Engineer: The target is a four helix bundle protein from Bacteroidota, possibly one domain of it.

Target sequence: MAYSDFNEKYRNRTKKFAVDIIRFYVDNCKNTDELKIIGKQLLRSGTSVAANFRAFTRGRSEAERFSKLCIVLEEADETEFWFEIIDEAELMEKSKFSHITNEAQELVKIFSTTRAKMKSNDLR

Starting binder: DEREELIEEILEFQEDMAEYERVVSDAEVKLYERSARAGGDEDEEEVEEAEEEVKKIRDETPFSEEAYEKEFDELVEKLEEV

Analyst: Every structure and binding outcome here is a prediction, with nothing measured.

Engineer: The first trial makes two replacements in the binder, R22M and L31Q. R22 lies against target E64 and K68, forming a salt bridge with E64 but sitting near the positive R60. L31 has no lasting contact.

Analyst: Predicted binding is essentially unchanged, so the starting design remains the incumbent. M22 rests on target A55 and K68, and Q31 stays out of the interface. Losing a repulsion may offset losing a salt bridge.

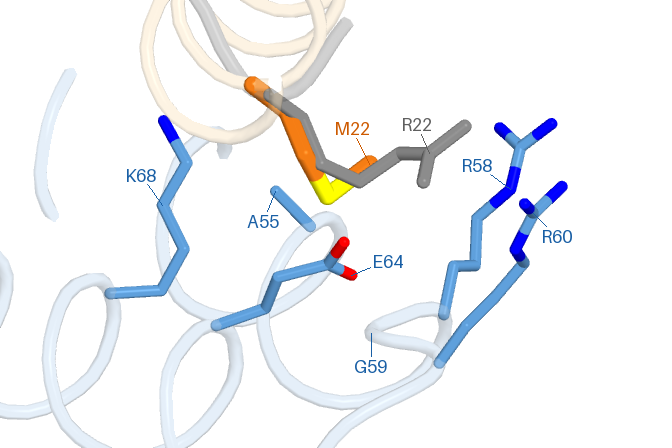
R22M near target A55, R60, E64 and K68, with the old side chain gray, the new one orange and target residues blue. These views use one predicted model apiece and draw its polar contacts as dashes; the text follows the consensus of the predictions, so the two can differ.

Engineer: What about R3E, E8R and L79H? R3 pairs with target D27 near R23, E8 pairs with target K15, and L79, on the binder's third helix, nestles among target I22, Y25, V26 and L43.

Analyst: A large predicted loss. E3 pairs with target R23, but binder E4 stops doing so, R8 finds no partner, and H79 only grazes target K30. Pulling out of that hydrophobic patch probably contributes.

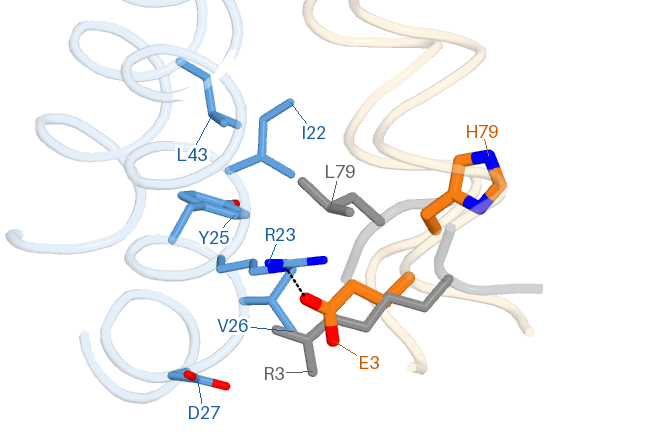
L79H and R3E with target I22, R23, Y25, V26, D27 and L43.

Engineer: Next are Y68Q and V76D. Binder Y68 leans on target R44, and V76 on target Y25 and L43.

Analyst: The predicted loss is large, and no reliable complex emerges. Burying a carboxylate against nonpolar side chains is usually costly, which makes V76D a suspect.

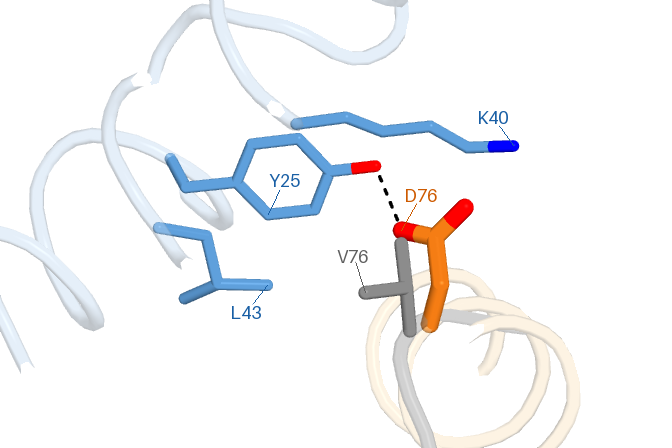
V76D beside target Y25, K40 and L43.

Engineer: And E15L, D26N and Y68F? Binder E15 touches target A51 and forms a salt bridge with R54. D26 sits near the like-charged target E64, and Y68 meets target R44.

Analyst: They bring a predicted loss. L15 keeps both neighbors without the salt bridge, N26 brushes target E64, and F68 has no steady partner. The missing interactions may outweigh any relief from repulsion.

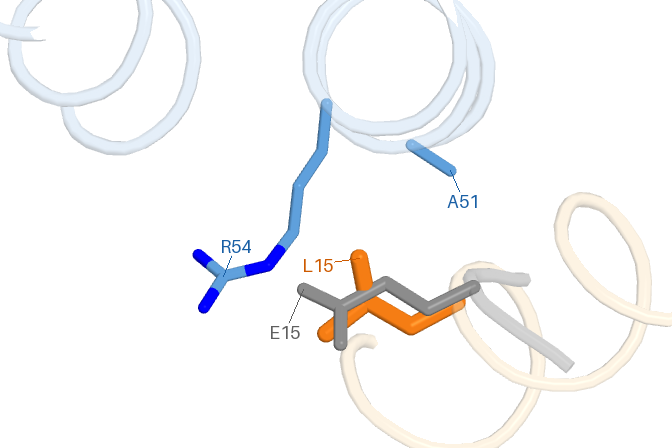
E15L with target A51 and R54.

Engineer: Take E4R with L11M. On the binder's first helix, E4 pairs with target R23, and L11 fits against target K15, I22 and T47.

Analyst: Again the prediction is a loss. R4 has no stable contact, and M11 shifts to target A18 and T47. Either the broken charge pair or the altered packing could be responsible.

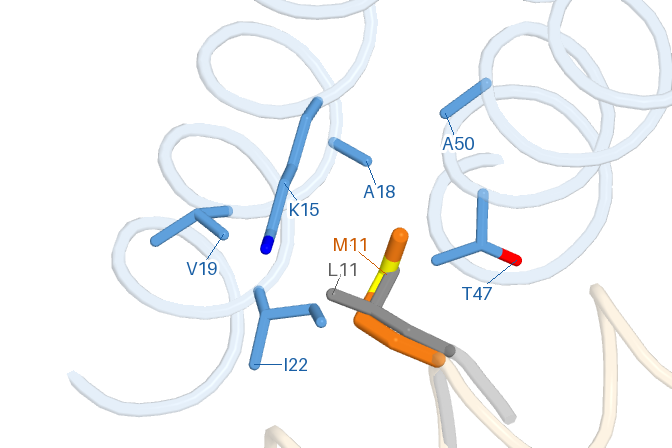
L11M among target K15, A18, I22 and T47.

Engineer: How do I7F and D73E fare? I7 touches target I22, while D73 forms a salt bridge with target K40.

Analyst: The pair registers a predicted loss. Yet F7 reaches target V19, I22, R23 and V26, and E73 keeps its salt bridge. Binder E4 loses target R23, perhaps displaced by the ring, so wider contact need not mean a better fit.

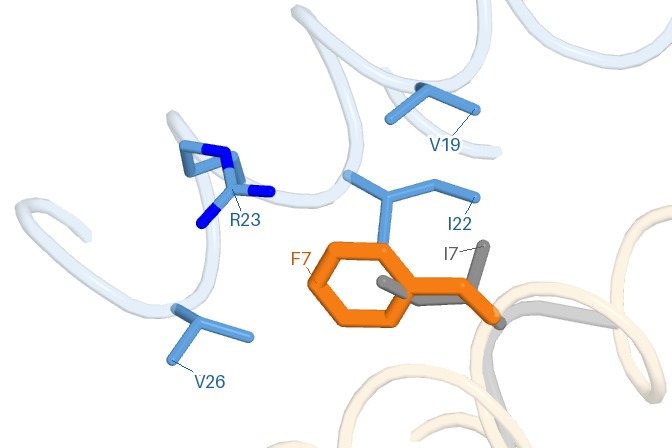
I7F against target V19, I22, R23 and V26.

Engineer: Now F72Y, L79K and V82R. F72 lies across target K40, L43 and R44, L79 fills the patch around target I22, and V82 makes a backbone hydrogen bond with target K30.

Analyst: The result is a large predicted loss, without a dependable binding arrangement. A hydroxyl and a charge enter hydrophobic packing sites, plausibly at a cost, though the three effects cannot be separated.

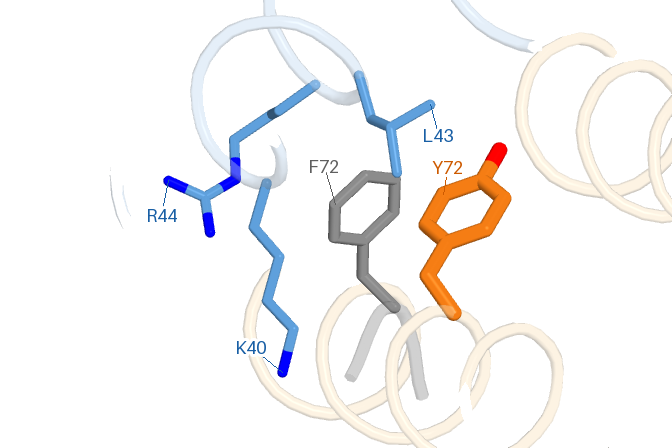
F72Y beside target K40, L43 and R44.

Engineer: What happens with L11M and A18W? L11 touches target K15, I22 and T47. Binder A18 sits against target A51 and N52, its backbone hydrogen bonded to target K68.

Analyst: A heavy predicted loss follows. W18 meets target S48, N52 and I71, and M11 touches T47 and A50. Binder R3 and E4 lose their salt bridges, while E8 gains one with target R54. The bulky ring may shift the whole first helix.

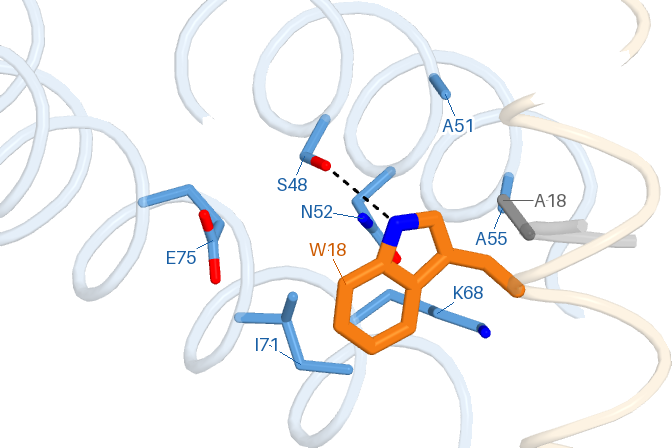
A18W near target S48, A51, N52 and I71.

Engineer: Consider I7M, L79F and E80D. I7 and L79 both touch target I22, with L79 also on Y25, V26 and L43. E80 packs against target Y25 and hydrogen bonds with it and K30.

Analyst: That is a large predicted loss. M7 adds target V19, but F79 gives up Y25 and L43, and D80 retains only the Y25 hydrogen bond. Binder E4 again loses its salt bridge. Shape seems to matter here as well as hydrophobicity.

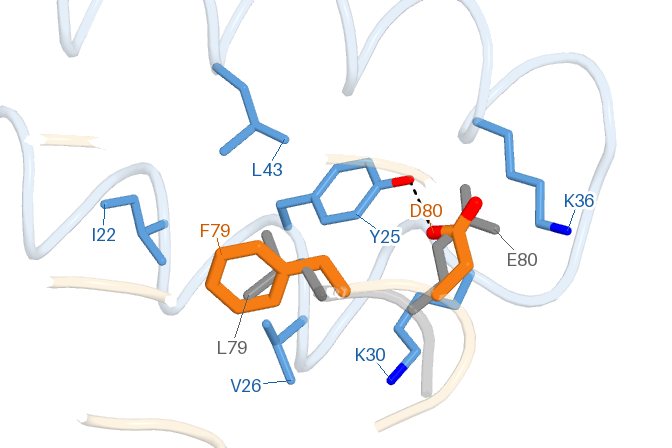
L79F and E80D with target I22, Y25, V26, K30 and L43.

Engineer: Then I7V, A18K and V82E? I7 contacts target I22, binder A18 faces target A51 and N52, and V82 bonds through its backbone to target K30.

Analyst: The predicted loss is severe, with the binder's placement uncertain. Lysine, like tryptophan, may be too big for position 18, and it brings positive charge toward target K68. Neither was tried alone, however.

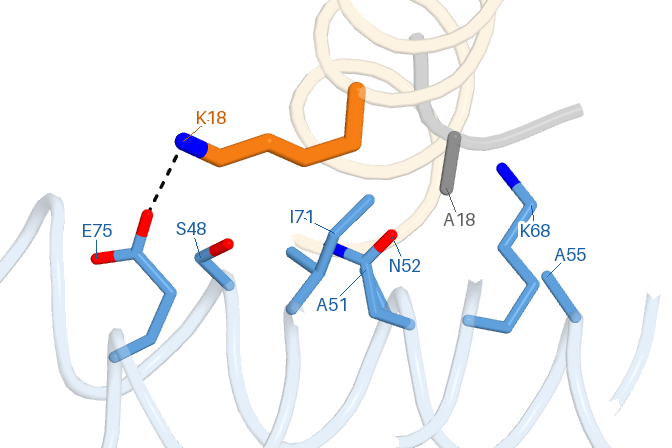
A18K near target A51, N52 and K68.

Engineer: Next come R3Y, D73G and E80R. R3 lies by target R23 and D27, D73 pairs with target K40, and E80 contacts target Y25 and K30.

Analyst: These give a predicted gain, and all three enter the new incumbent. Y3 rests on target V26. R80 keeps the Y25 contacts and reaches target K36, while G73 hardly meets K40. Added packing and less repulsion from R23 may compensate for two lost salt bridges, but no single replacement can be credited.

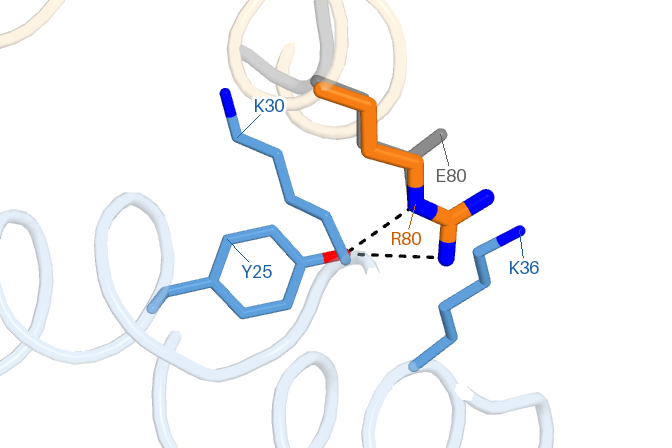
E80R with target Y25, K30 and K36.

Engineer: On that incumbent, what do R22M and D26R do? R22 touches target K68 and pairs with E64, while D26 sits near that same acid.

Analyst: The outcome is a predicted gain, and both are carried forward. M22 lies on target A55 and K68. R26 takes over the E64 salt bridge and packs against target R60 despite their like charges. Since R22M changed little earlier, turning repulsion into attraction at 26 probably matters, possibly in concert with M22.

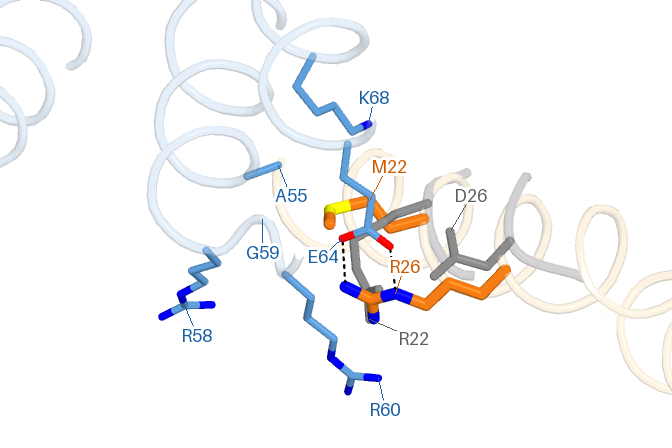
R22M and D26R near target A55, R60, E64 and K68.

Engineer: How about Y3L, E5R and R80N? Y3 touches target V26, E5 has no steady partner, and R80 engages target Y25, K30 and K36.

Analyst: The prediction stays about level, and the incumbent stands. L3 skims target R23 and V26, R5 remains free, and N80 keeps just the Y25 hydrogen bond. With small contact changes elsewhere, the packing of Y3 and R80 appears dispensable.

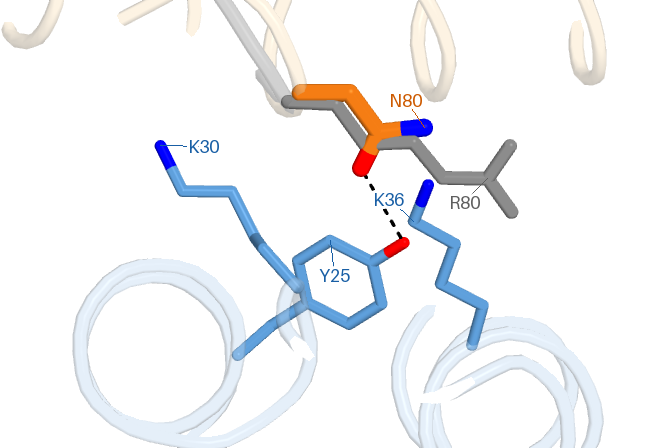
R80N beside target Y25, K30 and K36.

Engineer: Now L11A, F72G and V82I. L11 contacts target K15 and T47, F72 covers target K40, L43 and R44, and V82 has its backbone bond to target K30.

Analyst: They produce a large predicted loss and no trustworthy complex. Shrinking two hydrophobic side chains likely leaves cavities, and glycine can also destabilize a helix.

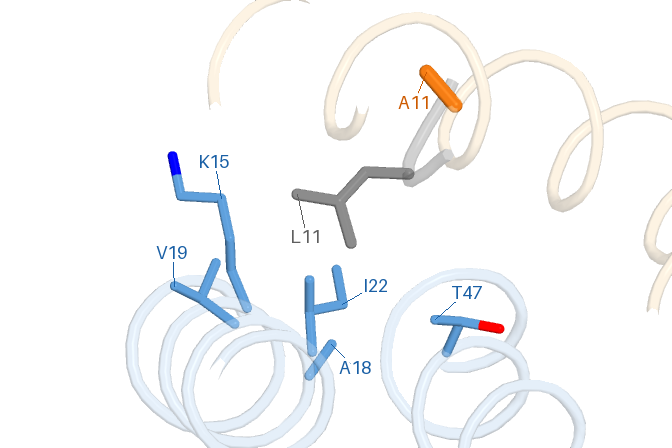
L11A among target K15, I22 and T47.

Engineer: And Y3F, Q14R and G73R? Y3 meets target V26, and G73 grazes target K40. Q14 packs against target T47 and hydrogen bonds to both it and the backbone of target R44.

Analyst: Here too the predicted loss is large, with no convincing placement. Arginine at 14 may be unable to reproduce glutamine's hydrogen bonds, and both arginines approach an already positive surface.

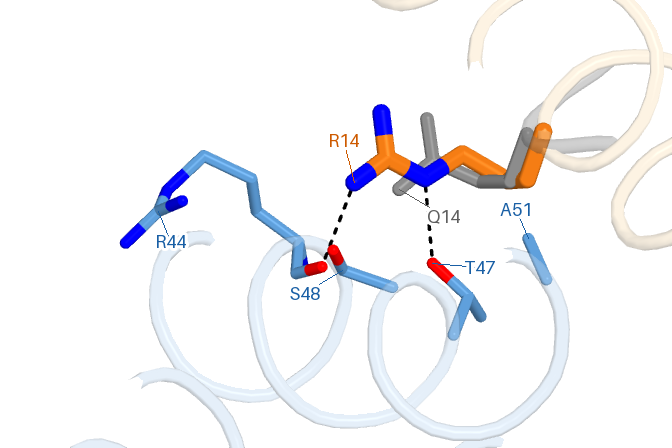
Q14R near target R44, T47, S48 and A51.

Engineer: What of Y3H, E15K and R80K? Y3 lies on target V26, E15 touches target A51 and pairs with R54, and R80 contacts target Y25, K30 and K36.

Analyst: The combination shows a predicted loss. H3 loses contact, K15 of the binder meets target R54 with no salt bridge, and K80 drops the Y25 hydrogen bond. Binder E4 also loses target R23. Both trials that remove E15 end in predicted losses, suggesting its charge helps.

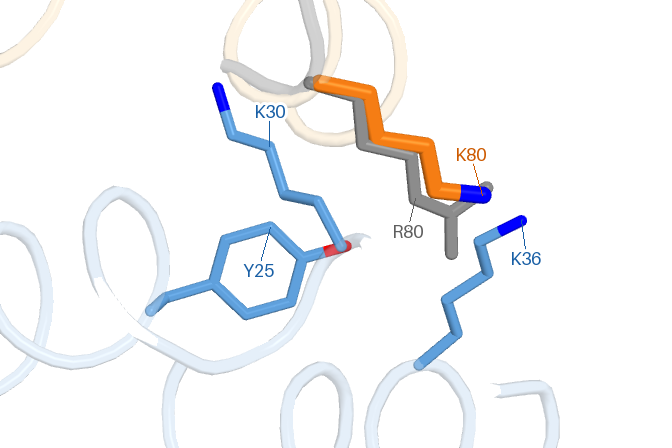
R80K with target Y25, K30 and K36.

Engineer: Which design comes out best overall?

Analyst: The incumbent carrying R3Y, R22M, D26R, D73G and E80R. It shows a large predicted gain over the start, with a confidently modelled interface.

Final binder: DEYEELIEEILEFQEDMAEYEMVVSRAEVKLYERSARAGGDEDEEEVEEAEEEVKKIRDETPFSEEAYEKEFGELVEKLREV

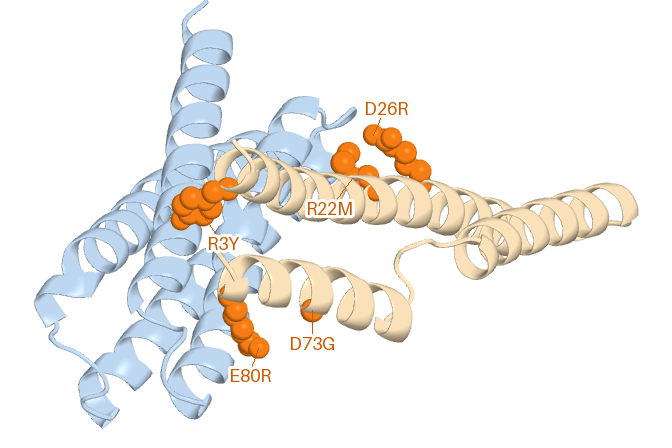
The final complex, with the target pale blue, the binder pale orange and side chains that differ from the start as orange spheres.

Engineer: So what does this target want from a binder?

Analyst: The predictions favor well-fitted hydrophobic side chains at binder I7, L11, F72, V76 and L79, covering target I22, Y25, V26, L43 and T47. They favor glutamine at 14 for hydrogen bonding, a small residue at 18, and acids at 4, 8 and 15 facing target R23, K15 and R54. Methionine at 22 with arginine at 26 suits the region around target A55 and E64. Positions 3 and 80 allow some variety, though every design with a predicted gain keeps a hydrogen bond from 80 to target Y25.

They disfavor charges or cavities in the hydrophobic contacts, larger rings at 7, 18 or 79, and reversing those three acids. Because the replacements came in groups, each single-position preference remains an inference.